The site on thiamine-phosphate synthase from Heliorestis posed a problem of mixed chemistry. Aromatic and aliphatic side chains from several strands lay among proline-containing loops and charged groups of both signs, so a binder had to cover a greasy surface while accommodating its polar surroundings. All structures and outcomes described here came from a structural model, and are plausible predictions that no experiment has checked.

The target sequence was: MWVVTNRHLAGEASFLQVLESALQGKPDVLVLREKDLSPRHLFELASQVKALTAKTGTAFFVNGSVEVALAVEADGVHLGMGALAPSVARRLLRPQQWLGLSVHSWNEVAALSKQDQAALDYLMLGNLFETDCKAGKKGLGLELLRDFTTLSPWPVVAIGGISAENGTMALRQGAASVAVMSAVMASPEPARTVQQLRKAFSS

The starting design, an 83-residue helical minibinder, was: MEESEEEKRKRFNELEEEAQELMEKYESSGDEEEIEELMREIKRLFRELFELSEGNPELFMEFKELLRELFDLWFAVKRRRRR

A model of the two together, with the target as the first chain:
């Protein structure tokens, strides 16, 4: 499973403590997603977070900033709206540095140039479950995920309202992994939260 | 002009075997320059494997399985190297 950061959900004063705790649960990837930071502040934070991820063997990805990812020697870059095109980011990255893209529908993938498609290592599909949980319409996110994974040659990471139950179902529908943000960032016991989710996803 | 399905299958199997051999070397390598070259070669082979799989549901499913193996292998190697 993957952890995506949001220091505003964790509380800025406790953010590094929340991350250090979450990493003790040994997620596979931590994605540093702090979109309102200047490049300078993002670099300083990324340097600290990379050091934490190294202690647990967790892969470290930077959201949105190829330059910061290169500067701290991150393991990968995750691209969202407004970031460099995948083919441009790929030219700057080393082959072993992984590159992913946030998408919300297959139409967004189909709109990519062939060069952009060739640059990608994985896709992140969201938000799958947050609206469904509120509306009581379980399964709409799973149908989208199943259809998406059928079409996608790339591994798909599912995100948006992930719980132990729907995350397990997402993996059964062909997701390569699941990503969790608020459940971990706002958890009073992040290590335990990650451990419980990983245990649920391993069964 | 298209290759026969038999020719595509044979070529796919050859490239898949080569990719799996490189993935084994990638898994066991401790040298960063070698790892970079291995991943560059692996990704080149995967691009060709993907192209061969287009329009063939059986090859497409096999390609997806192989790419998932690479995905899982990459994380396994990252965890080992950080210990």

Its second and third helices faced the target. Each mutant was made from, and compared with, the best design up to that point, called the parent.

The replacement F71L altered a ring on the binder's third helix that lay among the target's Trp2, Trp98, Tyr122, Pro155 and Ala176. It was expected to reduce affinity sharply. Leucine reached only Trp98 and Pro155, and the binder's Phe60 and Lys64 lost contact with the target's Pro153. The smaller side chain probably left this hydrophobic hollow underfilled.

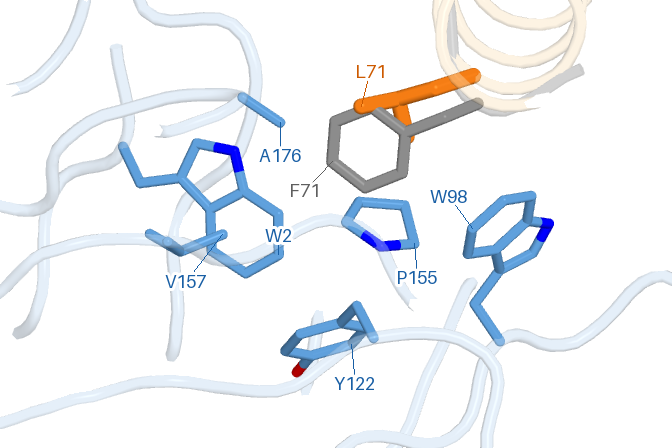
F71L beside the target's Trp2, Trp98, Tyr122 and Pro155, with the old side chain gray, the new one orange and target residues blue. Throughout, dashed lines are the polar contacts of just the one model drawn; a bond that most other predictions lack is treated as absent in the text.

Near the end of the same helix, R79E reversed the charge of an arginine that formed a salt bridge with the target's Asp28. A large loss of affinity was predicted. The glutamate merely grazed the target's Gly57; the bridge was gone, and repulsion from Asp28 may have added to the cost.

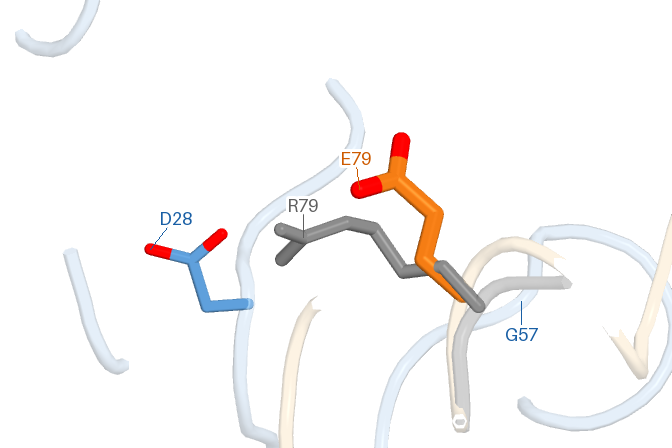
R79E with the target's Asp28 and Gly57.

The next mutant combined R68Y with F71L. The binder's Arg68 had rested against the target's Ala176, next to the hollow occupied by Phe71. Together the replacements were expected to reduce affinity greatly. Tyr68 lay against the target's Pro155 and Ala176 and hydrogen-bonded to the backbone of Gly174, but Leu71 again made the reduced contacts seen before. The tyrosine evidently could not make up for the missing ring, though its own effect was not isolated.

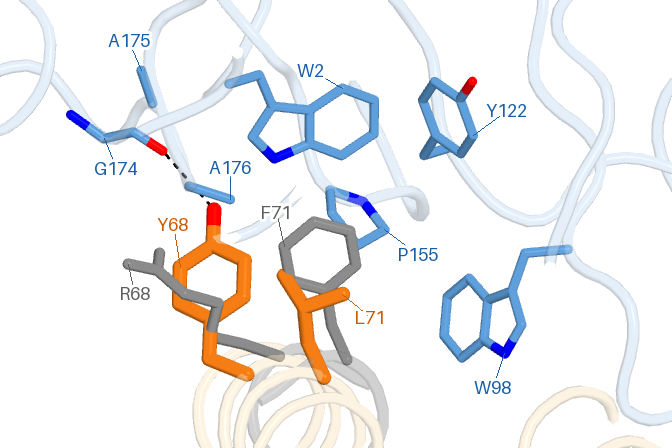
R68Y and F71L near the target's Trp2, Trp98, Pro155, Gly174 and Ala176.

On the second helix, R44E reversed a charge that had no stable contact with the target. Predicted affinity stayed about the same. The glutamate found no partner either, which probably explained the indifference. A hydrogen bond from the binder's Lys64 to the backbone of the target's Thr150 disappeared without apparent cost.

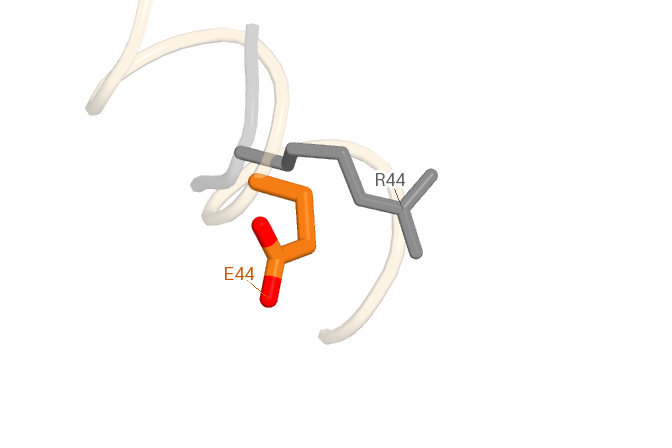
R44E, with no target residue close enough to be drawn.

F75Y added a hydroxyl to a binder ring that sat against the target's Trp2, Val29 and Ala59. This was expected to reduce affinity severely. The tyrosine hydrogen-bonded to Trp2 and touched Asp28 and Val29, but left Ala59. Accommodating the hydroxyl may have displaced the ring, and the new bond probably did not repay the cost of burying a polar group.

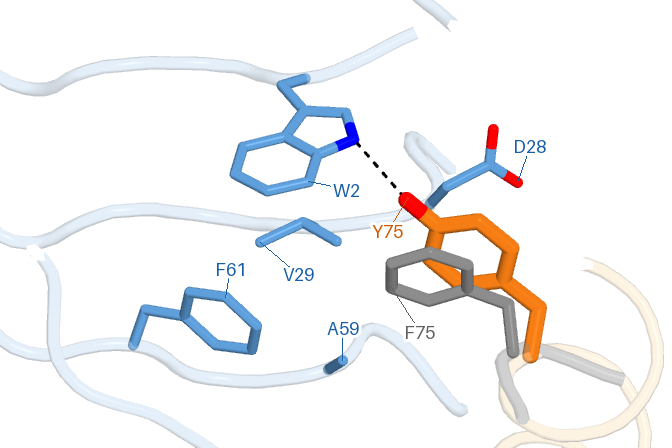
F75Y among the target's Trp2, Asp28, Val29, Ala59 and Phe61.

In F60L, leucine took the place of a third-helix phenylalanine that leaned on the target's Pro153. The model pointed to reduced affinity. Leucine still touched Pro153, so the contacts alone did not explain the decline, although a flat aromatic face may suit a proline ring better than a branched chain does.

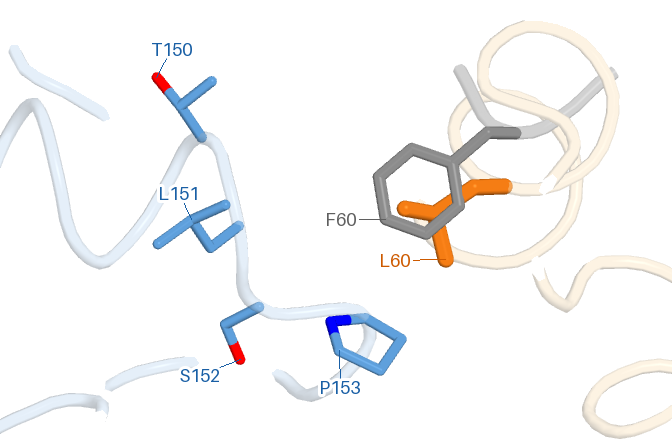
F60L beside the target's loop region from Thr150 to Pro153.

E36D and L70F were made together. The binder's Glu36 had lain along the target's Arg94, Pro95 and Gln96, forming a salt bridge with the arginine, while Leu70 touched the target's Trp98. No appreciable change in affinity was expected. Asp36 kept the bridge and hydrogen-bonded to Gln96, and the binder's Glu32 also engaged Arg94 and Gln96. Phe70, however, only brushed Trp98, and the binder's Phe60 and Lys64 slipped off Pro153. Gains and losses may have cancelled.

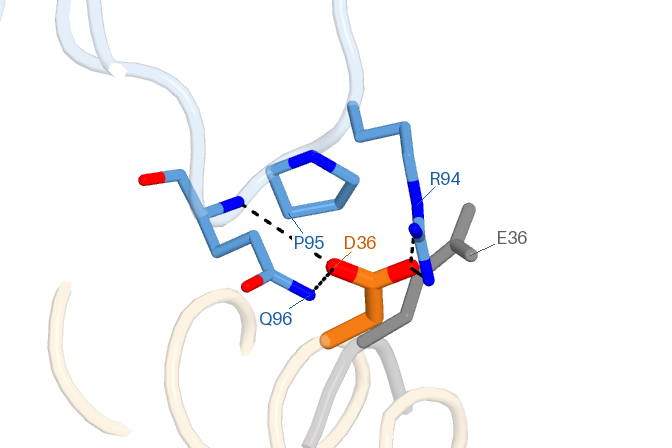
E36D with the target's Arg94, Pro95 and Gln96.

The pair R68L and R79I removed the binder arginines that met the target's Ala176 and Asp28, respectively. Affinity was predicted to fall steeply. Leu68 shifted to the target's Pro155, and Ile79 scarcely reached Gly57. The blame could not be divided, but the result agreed with R79E and suggested that losing the Asp28 bridge was costly even without introducing a negative charge.

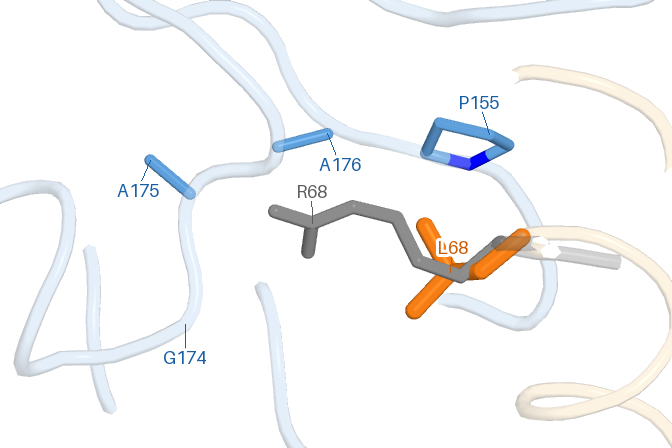
R68L beside the target's Pro155, Gly174, Ala175 and Ala176.

R47F put an aromatic ring on the second helix, where the arginine had made only glancing contact with the target's Ala118. The expected affinity was essentially unchanged. The ring settled against Ala118, while the binder's Phe71 lost the target's Tyr122 and Phe75 lost Ala59. In this parent, position 47 appeared to contribute little with either side chain.

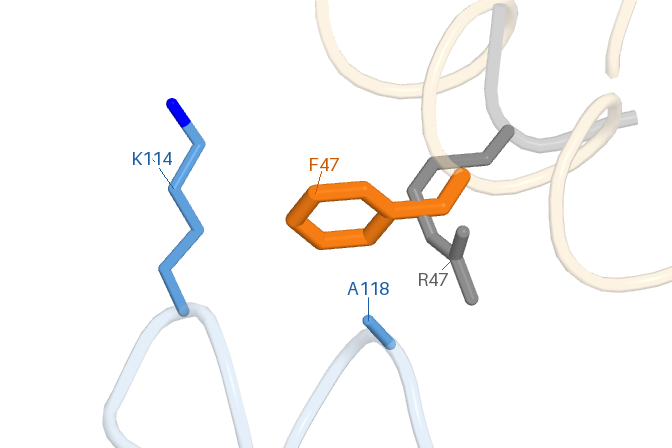
R47F near the target's Lys114 and Ala118.

F75M exchanged the binder ring that covered the target's Trp2, Val29 and Ala59 for a flexible nonpolar chain. It was expected to reduce affinity, though less drastically than tyrosine there. Methionine touched Asp28 and Val29 but neither Trp2 nor Ala59. Hydrophobicity alone was apparently not enough, and the shape of phenylalanine seemed to matter.

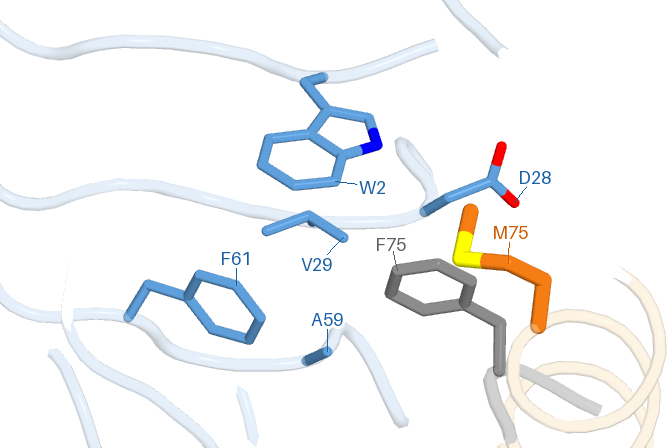
F75M with the target's Trp2, Asp28, Val29, Ala59 and Phe61.

W74Y and F75I changed adjacent aromatic residues of the binder. Trp74 had contacted the target's Ala59, Phe61, Asp75 and Trp98 and hydrogen-bonded to the backbone of Gln96, with Phe75 covering the neighbouring patch. Lower affinity was predicted for the pair. Tyr74 hydrogen-bonded to Asp75 and kept Trp98 but gave up Ala59 and Phe61, while Ile75 touched only the target's Asp28. Poorer coverage of the strands was the likely cause, and either replacement could have contributed.

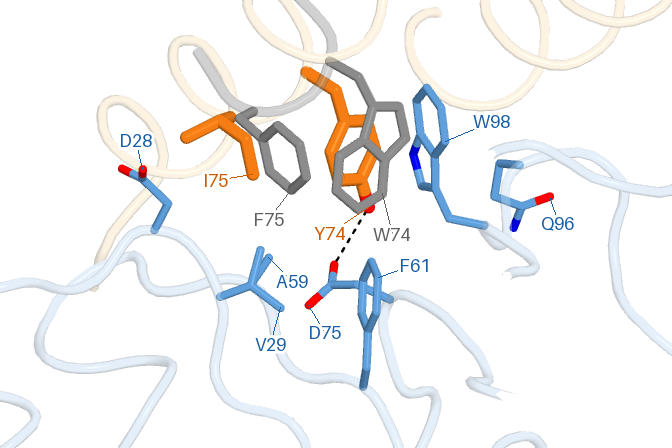
W74Y and F75I near the target's Asp28, Val29, Ala59, Phe61, Asp75 and Trp98.

W74F, on its own, replaced the same binder tryptophan, with its contacts to the target's Ala59, Phe61, Asp75 and Trp98 and its bond to Gln96. This was expected to enhance affinity, and the mutant became the parent. Phenylalanine preserved the packing without the hydrogen bond, and the binder's Phe75 gained contact with the target's Asp28. The smaller ring may have let the helix seat more comfortably, and the bond to Gln96 appeared dispensable.

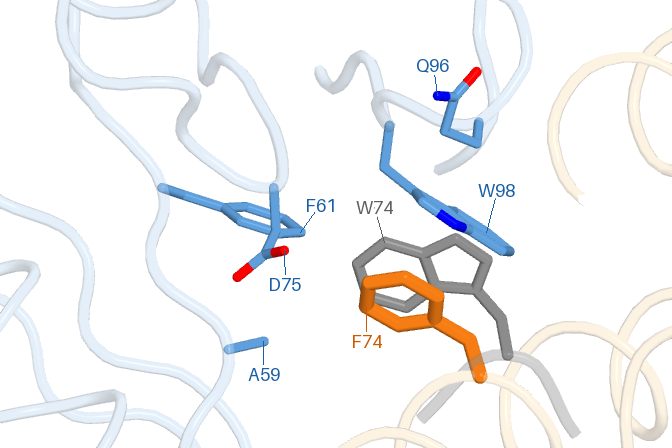
W74F among the target's Ala59, Phe61, Asp75, Gln96 and Trp98.

F71L was then made in this parent, where the binder's Phe71 still met the target's Trp2, Trp98, Tyr122, Pro155 and Ala176. Once more, a large reduction in affinity was expected. Leucine retained only Trp98, and the binder's Arg68 came away from Ala176. The need for a large ring here seemed to hold with either tryptophan or phenylalanine at position 74.

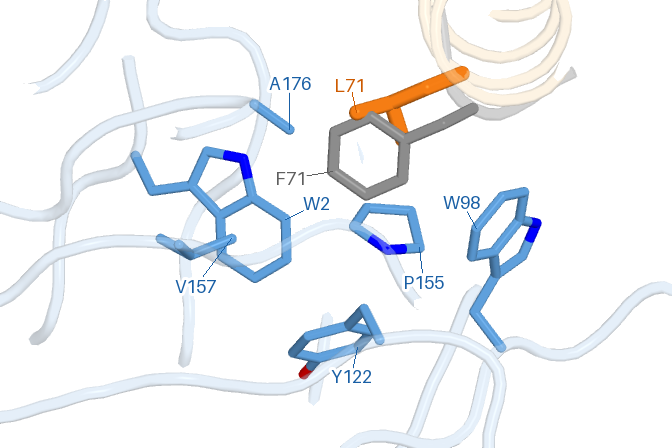
F71L with the target's Trp2, Trp98, Tyr122, Pro155, Val157 and Ala176.

K43L and L67M changed one residue on each contacting helix. The binder's Lys43 had formed a salt bridge with the target's Asp121 and a hydrogen bond to the backbone of Pro95, but lay near the like-charged Arg90; Leu67 touched the target's Pro155. The combination was expected to enhance affinity and was carried forward. Leu43 lay against the target's Gln96 and Trp98, Met67 spanned Trp98, Asp121 and Pro155, and the binder's Met39 also reached Trp98. In the new parent, the binder's Arg47 held the links to Asp121 and Pro95 that Lys43 had made. Fuller burial of Trp98 with those links preserved could explain the gain, but neither replacement was tested alone.

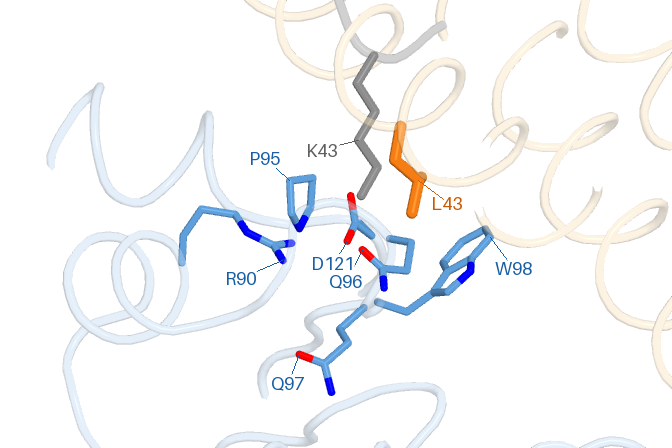
K43L beside the target's Arg90, Pro95, Gln96, Trp98 and Asp121.

E3M lay in the loop at the binder's amino terminus, where the glutamate had no lasting contact with the target. It left predicted affinity much as it was. Methionine also stayed clear of the target, so the position probably had little bearing on the interface.

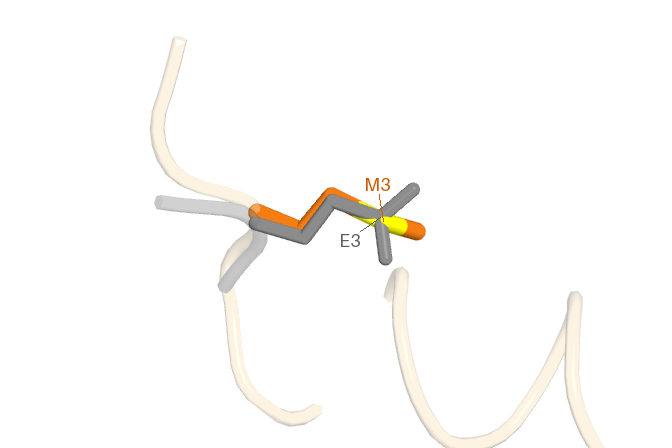
E3M, with no target residue near enough to appear.

F74N and K78E were introduced together on the third helix. The binder's Phe74 had touched the target's Ala59, Asp75 and Trp98, while Lys78 lay against Thr58 and Ala59 and formed a salt bridge with Asp75. This mutant was expected to reduce affinity greatly. The model could not place it on the target with confidence, so no new contacts could be read. Losing the ring and setting a carboxylate near Asp75 were both plausible causes.

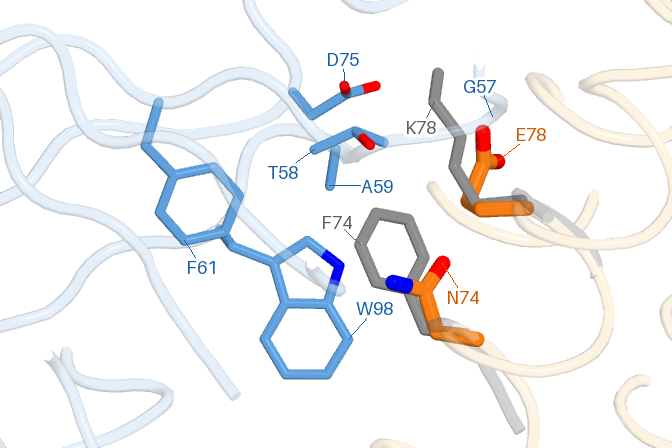
F74N and K78E laid onto the parent's pose, near the target's Thr58, Ala59, Asp75 and Trp98.

Another double mutant, L43A with F74Y, shortened the binder leucine that touched the target's Gln96 and Trp98 and added a hydroxyl to the ring beside Ala59, Asp75 and Trp98. Affinity was expected to remain about level. Ala43 touched only the target's Pro95. Tyr74 left Ala59 but hydrogen-bonded to Asp75, and the binder's Phe75 gained the target's Phe61. The replacements may have offset each other, or both may have been mild; in this setting neither Leu43 nor Phe74 was indispensable.

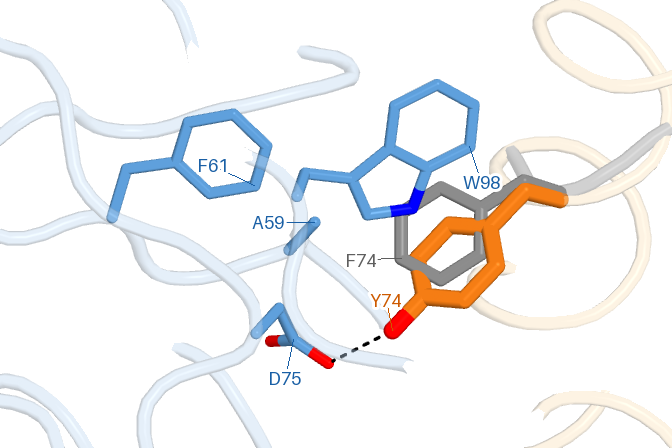
F74Y with the target's Ala59, Phe61, Asp75 and Trp98.

R47M removed the binder arginine that now formed a salt bridge with the target's Asp121, hydrogen-bonded to the backbone of Pro95 and lay against Arg90 despite their like charges. A steep drop in affinity was expected. Methionine made only faint contact with the target's Ala118, and the binder's Met39 lost Trp98. The contrast with R47F probably reflected context: Lys43 had supplied these polar links in the earlier parent, whereas Leu43 could not stand in for the arginine.

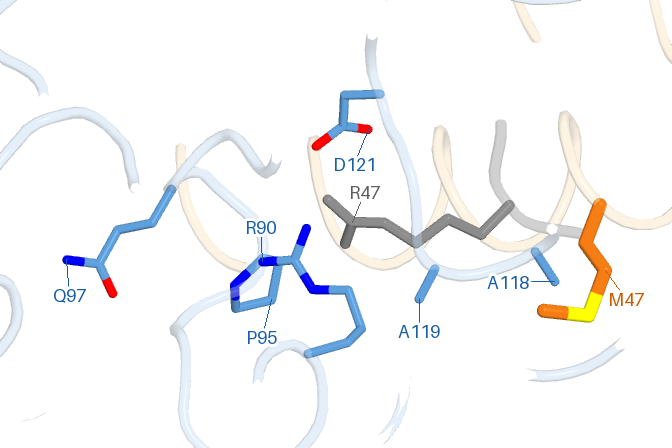
R47M near the target's Arg90, Pro95, Ala118 and Asp121.

The best design overall carried W74F, K43L and L67M. It had a confidently modelled interface and was expected to bind far more strongly than the starting design.

Its sequence was: MEESEEEKRKRFNELEEEAQELMEKYESSGDEEEIEELMREILRLFRELFELSEGNPELFMEFKELMRELFDLFFAVKRRRRR

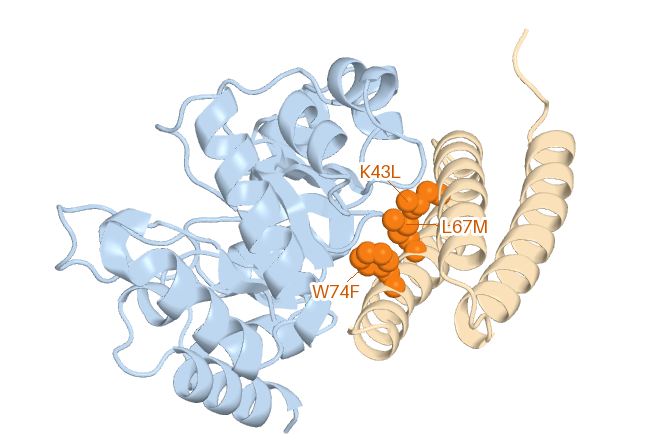
The whole final complex, with the target pale blue, the binder pale orange and the side chains that differ from the start as orange spheres.

Taken together, the predictions favored a nonpolar, largely aromatic face on the binder's third helix. Phenylalanine was preferred at position 71, between the target's Trp2, Trp98 and Pro155; at 75, over Trp2 and Val29; and at 60, against Pro153. Position 74 suited a single aromatic ring, with phenylalanine the best supported and tyrosine tolerated alongside L43A. Leu43 and Met67 were favored as a pair around the target's Trp98.

Around that core, the predictions favored positive partners for the target's aspartates: Arg79 for Asp28, a basic residue at 43 or 47 for Asp121 and, less certainly, Lys78 for Asp75. An acidic residue at 36 paired with the target's Arg94, while positions 3 and 44 tolerated the replacements tried. The model disfavored aliphatic substitutes for the rings at 60, 71 and 75, a hydroxyl at 75, and removal of a salt bridge to Asp28 or Asp121 that no other residue could take over.